# Nanobody substitutions at a sigma-70 region 2 interface

A tyrosine on a helix, beside an acidic stretch and a hydrophobic patch, distinguishes this site on an RNA polymerase sigma-70 region 2 domain-containing protein from Bacillota. The binder is a 122-residue nanobody, numbered sequentially along its chain. All structures and outcomes are computed predictions, untested by experiment.

Target sequence: MFDSLLDKARAGDKASKEEIINRLQPLIISSIRRYYNKPKEYEDLIQDGNLIILECIEDYEPSKGVHFLGYVKTMLRYLYLDKHKTKIHHSLNEVVGDGEVE

Starting binder, the first lead: EVQLVESGGGLVQPGGSLTLSCAASGFAFTIYALAWYRQAPGKKRELVAGIDFKGNTKYMDSVKGRFTISRDNAKNSVYLQMNSLRAEDTAVYYCARGKAGYDFDDNDYKSWGQGTLVTVSS

The two are predicted to dock like this:
């Protein structure tokens, strides 16, 4: 499904890159909702996802045995999960007994 | 506009220690493998240590037990703690970025820093 489009995008075709990003918007949104659901930040989070898709287009290695969509899905997961690490919340003893989440 | 800036190099006596730092900007740091390479005068650049995006590490044999690579995703930084330094560790040390989501074994590093000189000498 993506094979011809992806080949053109990896060769540098801008329209093909944009089409891949457009087709993958639902995956970006679902990844944000699953891993770092901050509705007030969605515009920025979507832009982060678009950038990662561009990097995946450039970096994808078919010989590694993972389909392109699986590769992108994993990278979005790590991108949005790592958003939690930019906030201090590792004082686990401060959370014992009252259930605060951050 | 990817930038990797090494620091922490200097002159140190045999048996001494140094910590190298690499500050990264211009890319989504957390999904990339990072590595330290070194190049001594007249020698080929060689992999010293690598750390993938999951935090798994790999070291060249001659530095195992003496060097430790680490990363701080909150600070977009990668470090090399160098202990028990020897004269043969003298080199320019480079920070390098791999491909998104792949480990350092792929040898397809896209970006390199300017390097920081480590001299181990009496």

## CDR2 and CDR1 along the helices

F53T replaces a CDR2 phenylalanine that rests on target M75 and Y78. The variant is predicted to engage the target about as strongly as the current lead and is not kept. T53 makes no lasting contact, and binder K110 loses its salt bridges to target E55 and D59, suggesting that neither these nor the ring are essential.

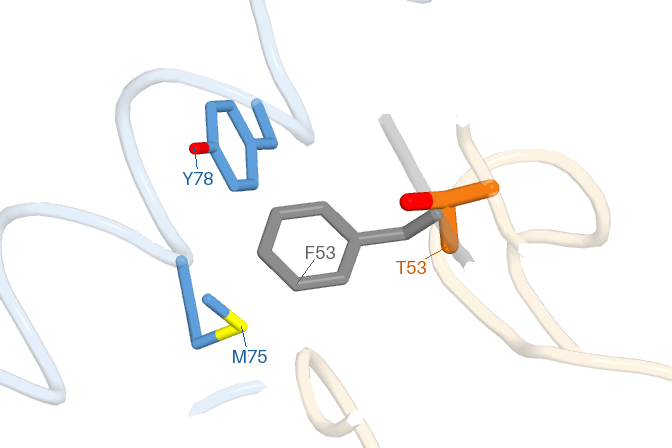
F53T beside target M75 and Y78, with the old side chain gray, the new one orange and target residues blue. The close-ups each come from a single predicted structure, whose polar contacts are dashed; some don't hold up in repeat predictions, and the text doesn't count them.

I31V shortens a CDR1 side chain lying against target I52 and Y78. Modelling places it about level with the current lead, which stays. The position of V31 is uncertain, so contacts cannot explain the tolerance.

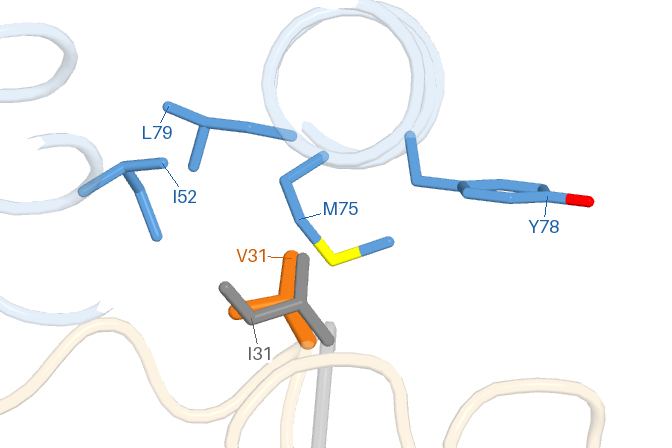
I31V with target I52, M75, Y78 and L79.

A28S/Y32T changes two CDR1 residues: A28 grazes target I52 and L79, and Y32 hydrogen-bonds to target E55. No net effect on binding is predicted, and neither is retained. T32 has no stable partner and binder K110 loses its bridge to E55, but S28 bonds to that carboxylate through backbone and side chain, possibly compensating.

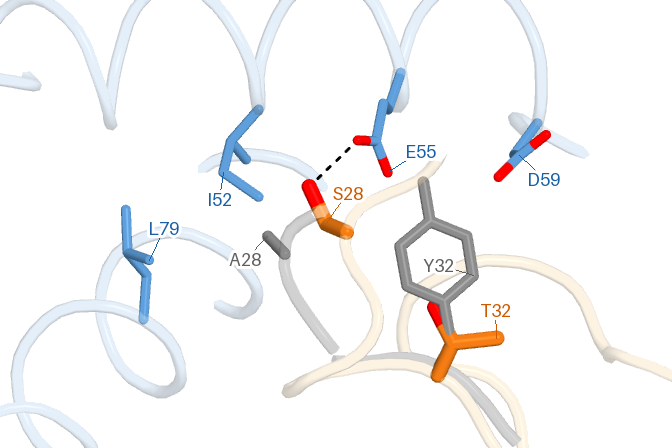
A28S/Y32T with target I52, E55, D59 and L79.

## Central CDR3 and its CDR1 flank

Y102Q replaces a CDR3 tyrosine that hydrogen-bonds to the backbone of target E61 and lies against E61, K64 and Y71. This binder is predicted to stick less well than the current lead and is dropped. Q102 cannot be placed reliably; glutamine can form hydrogen bonds but probably lacks the broad packing surface needed here.

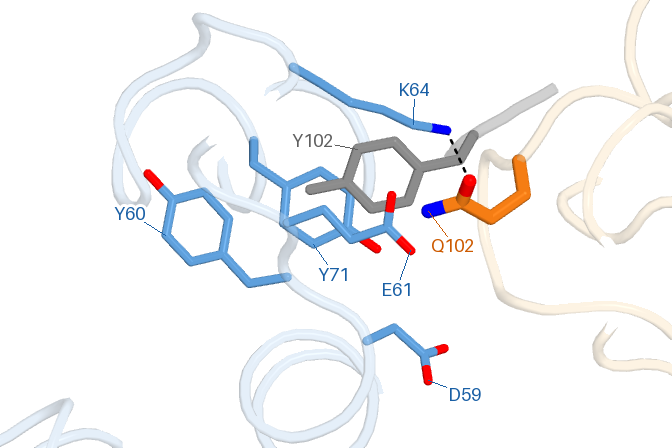
Y102Q with target E61, K64 and Y71.

T30V/D106E alters a CDR1 threonine that touches and hydrogen-bonds to target D82, and a CDR3 aspartate with no regular contact. The pair is predicted to benefit binding and becomes the current lead. V30 still touches D82 without the hydrogen bond, while E106 finds no steady partner. Binder Y32 gains packing against target E55, but I31 leaves target Y78 and K110 loses its E55 bridge. These mixed changes do not explain the gain, and neither substitution can be credited alone.

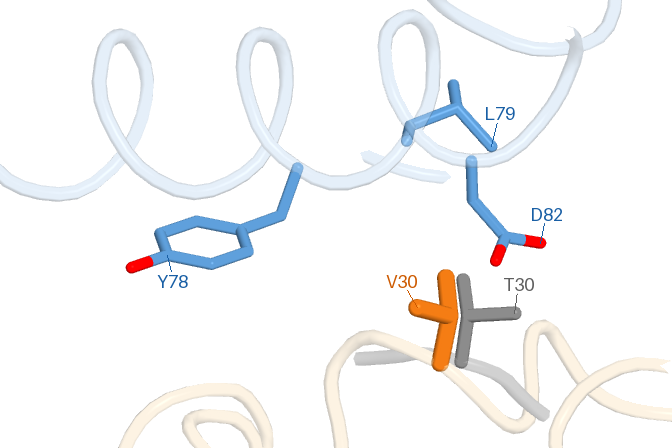
T30V with target Y78, L79 and D82.

G101K puts a long, charged side chain on a CDR3 glycine that only brushes target Y71 and M75. With it, the binder is expected to grip far worse, so glycine stays. No dependable arrangement emerges for K101, perhaps because the loop cannot accommodate a side chain in its existing shape.

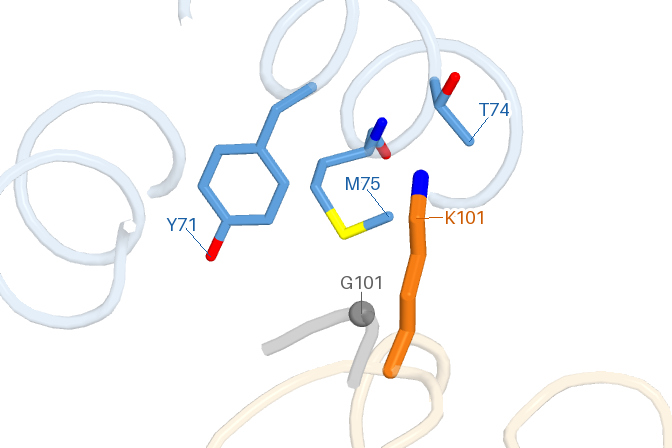
G101K laid onto the earlier design's pose, with target Y71, T74 and M75.

G101N places a smaller, neutral residue at the same spot beside target Y71 and M75. This variant is predicted to engage far less strongly than the current lead and is set aside. Its placement is also unresolved. Charge alone therefore seems an unlikely cause, pointing instead to glycine's small size or backbone freedom.

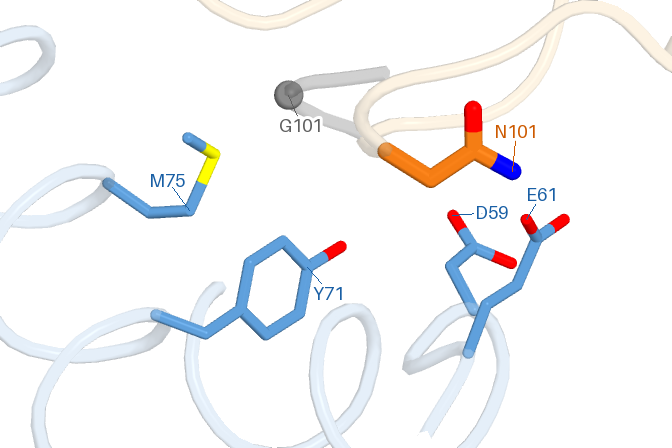
G101N with target D59, E61, Y71 and M75.

Y32W/Y102F exchanges two binder tyrosines: Y32 touches and bonds to target E55, while Y102 bonds to the target E61 backbone and contacts E61, K64 and Y71. The prediction puts the pair far below the current lead, which stands. Neither new ring is positioned with confidence. The bulk of tryptophan, the missing hydroxyl of phenylalanine or both could be responsible.

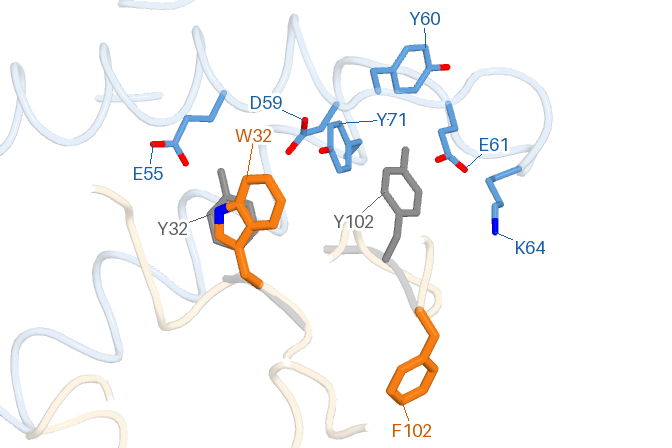
Y32W/Y102F laid onto the earlier design's pose, with target E55, E61, K64 and Y71.

Y32H changes only the CDR1 tyrosine that meets target E55. Predicted binding is enhanced, and this design becomes the current lead. H32 keeps the hydrogen bond but not the packing, the backbone of binder A28 gains a bond to E55, and binder K99 stops packing against target E61. A smaller polar ring may let CDR1 settle more closely around the carboxylate.

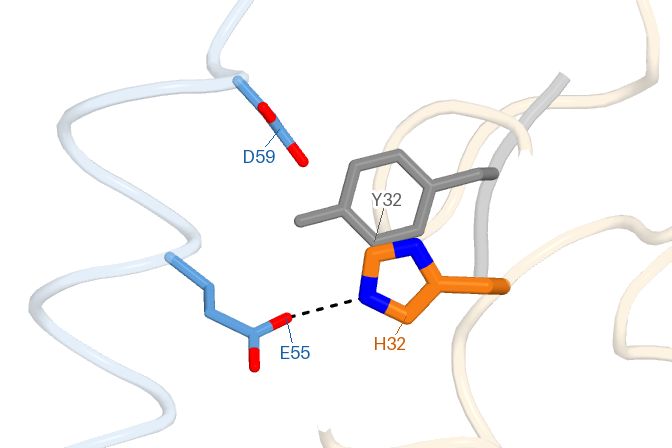
Y32H with target E55 and D59.

G101V/Y102R replaces the glycine, now just skimming target M75, and the tyrosine that contacts target E61, K64 and Y71. The binder bearing both is predicted to stick far worse than the current lead and is discarded. Neither residue has a reliable modelled position. The earlier single substitutions suggest that either change could contribute.

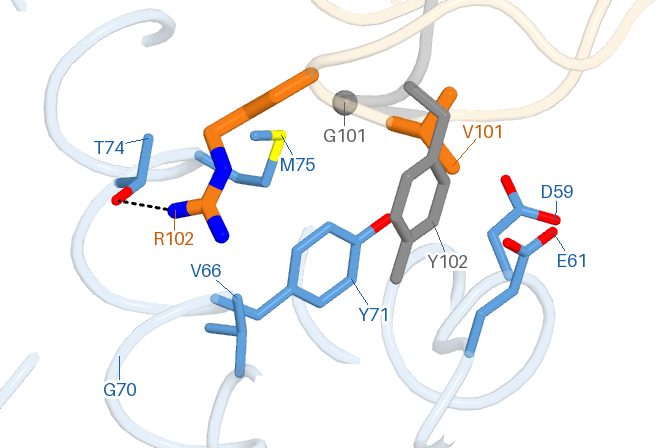
G101V/Y102R with target E61, Y71, T74 and M75.

## CDR2 and the acidic patch

F53L/F104I replaces the CDR2 ring on target M75 and Y78, along with a CDR3 ring that makes no persistent contact. The pair is computed to be beneficial for binding and is carried forward as the current lead. L53 keeps only the Y78 contact, and I104 gains none, so contacts do not account for the improvement. Together with F53T, this suggests that position 53 need not be aromatic.

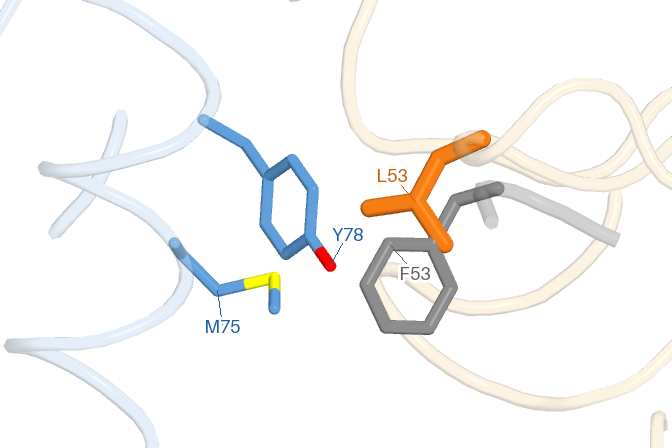
F53L with target M75 and Y78.

K54Y/K99H removes two binder lysines: K54 in CDR2 leans on target Y78, while K99 in CDR3 touches target D59 and forms a salt bridge with E61. The modelled grip is far worse, and both lysines stay. Y54 still meets Y78, and H99 touches D59 and hydrogen-bonds to its backbone and to E61. Mostly neutral histidine may be a poor replacement for a positive charge beside these acids, although its effect is not isolated.

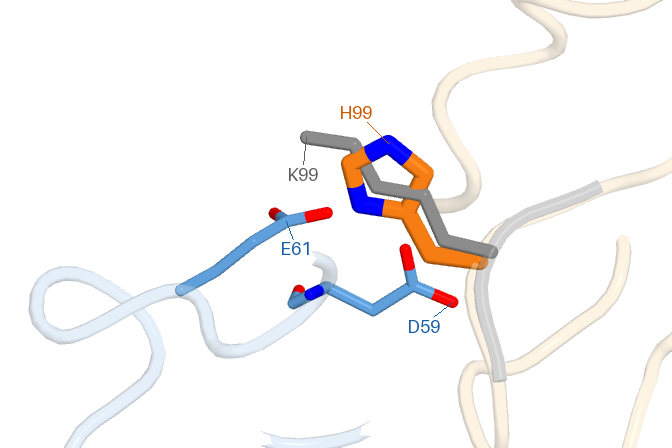
K99H with target D59 and E61.

F27Y/K54R alters a CDR1 phenylalanine in marginal contact with target E55 and the lysine on target Y78. The variant is predicted to engage far less strongly than the current lead and is not adopted. Y27 reaches target L51, and R54 stays on Y78. Binder R97 gains a salt bridge to E55, while the A28 backbone loses its bond there. A shift in CDR1 could be the cost, but so could replacing K54, which this design shares with the previous one.

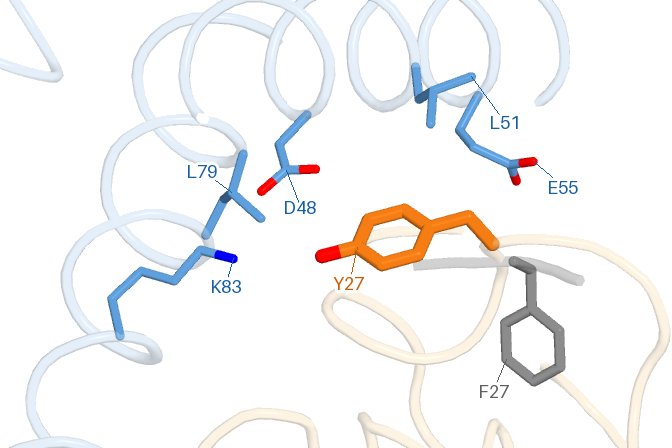
F27Y with target D48, L51 and E55.

## The length of CDR3 and the edge of CDR1

A100H/K110Y changes two CDR3 residues. A100 touches target D59 and makes backbone hydrogen bonds to D59 and Y71, while K110 forms salt bridges with target E58 and D59. Modelling ranks the pair far below the current lead, which is unchanged. Both new residues are poorly defined in the structure. Crowding at position 100 and lost charge pairing at 110 are each plausible causes.

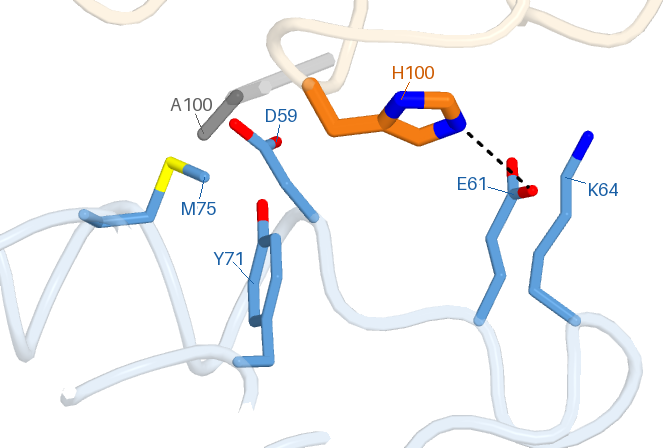
A100H with target D59, E61 and Y71.

E106D/Y109V restores the starting aspartate in CDR3, where E106 now forms a salt bridge with target K64, and replaces a tyrosine with no consistent target contact. The predicted result is stronger binding, making this the current lead. Neither new residue holds a target contact, but binder R97 gains a salt bridge to target E55. An indirect effect on loop shape is possible, though the two substitutions are not separated.

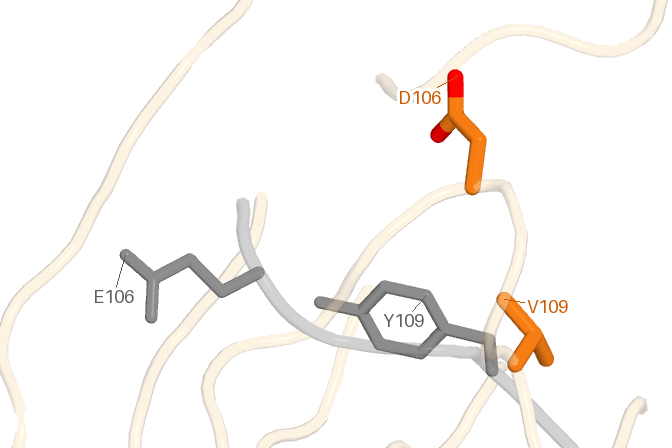
E106D/Y109V with the old binder laid onto the new pose and no target residue near enough to draw.

A28R/G101Y enlarges the CDR1 alanine whose backbone bonds to target E55 and the CDR3 glycine at the edge of target M75. This binder is expected to stick far worse than the current lead and is not kept. R28 trades the backbone bond for a salt bridge with target D48, and Y101 lies against target Y71, T74 and M75. The added contacts may come at the price of distorted loops, consistent with every other replacement of G101.

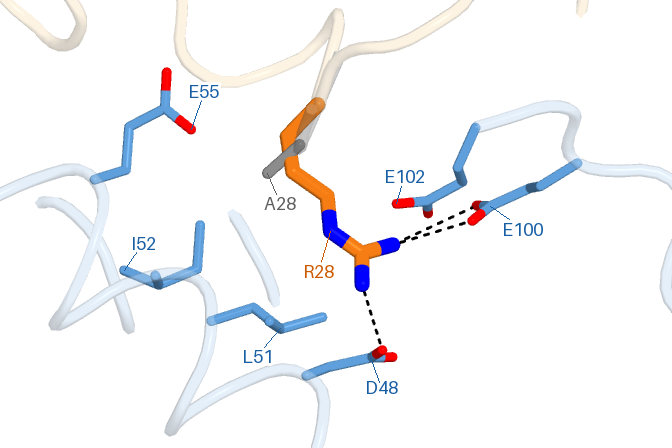
A28R with target D48, L51, I52 and E55.

## The complete interface

The best design overall carries T30V/Y32H/F53L/F104I/Y109V. Its predicted binding is far better than that of the start, and its interface is modelled with confidence.

Final sequence: EVQLVESGGGLVQPGGSLTLSCAASGFAFVIHALAWYRQAPGKKRELVAGIDLKGNTKYMDSVKGRFTISRDNAKNSVYLQMNSLRAEDTAVYYCARGKAGYDIDDNDVKSWGQGTLVTVSS

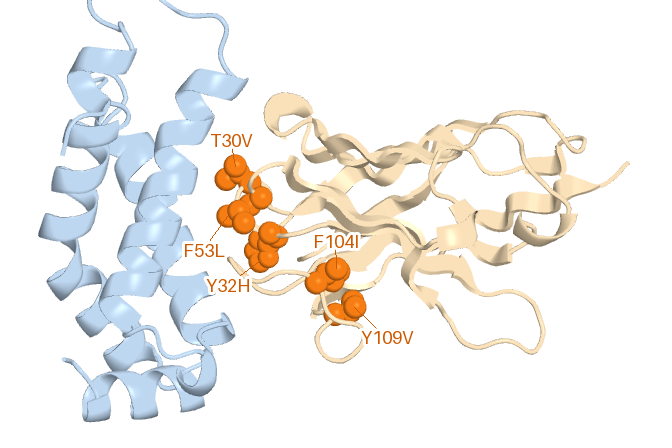
The final complex, with the target pale blue, the binder pale orange and side chains that differ from the start as orange spheres.

The predictions favor a binder that meets the target's acidic stretch with positive charges and hydrogen-bond donors. Binder R97, H32 and the A28 backbone converge on target E55, while K99 pairs with target E61 and K110 with target E58 and D59. Beside target Y71, they favor a small A100, glycine at 101 and tyrosine at 102, which offers both a ring and a hydroxyl.

Along the helices, aliphatic side chains suffice: binder V30 on target L79 and D82, I31 on target I52 and M75, and L53 on target Y78. Binder K54 also covers Y78, and framework N73 hydrogen-bonds to D82.

The clearest changes to avoid are a side chain at binder position 101 and glutamine at 102. Bulky residues at 28, 32 or 100, tyrosine at 27, and replacement of K54, K99 or K110 also appear unfavorable, although that evidence comes only from paired substitutions.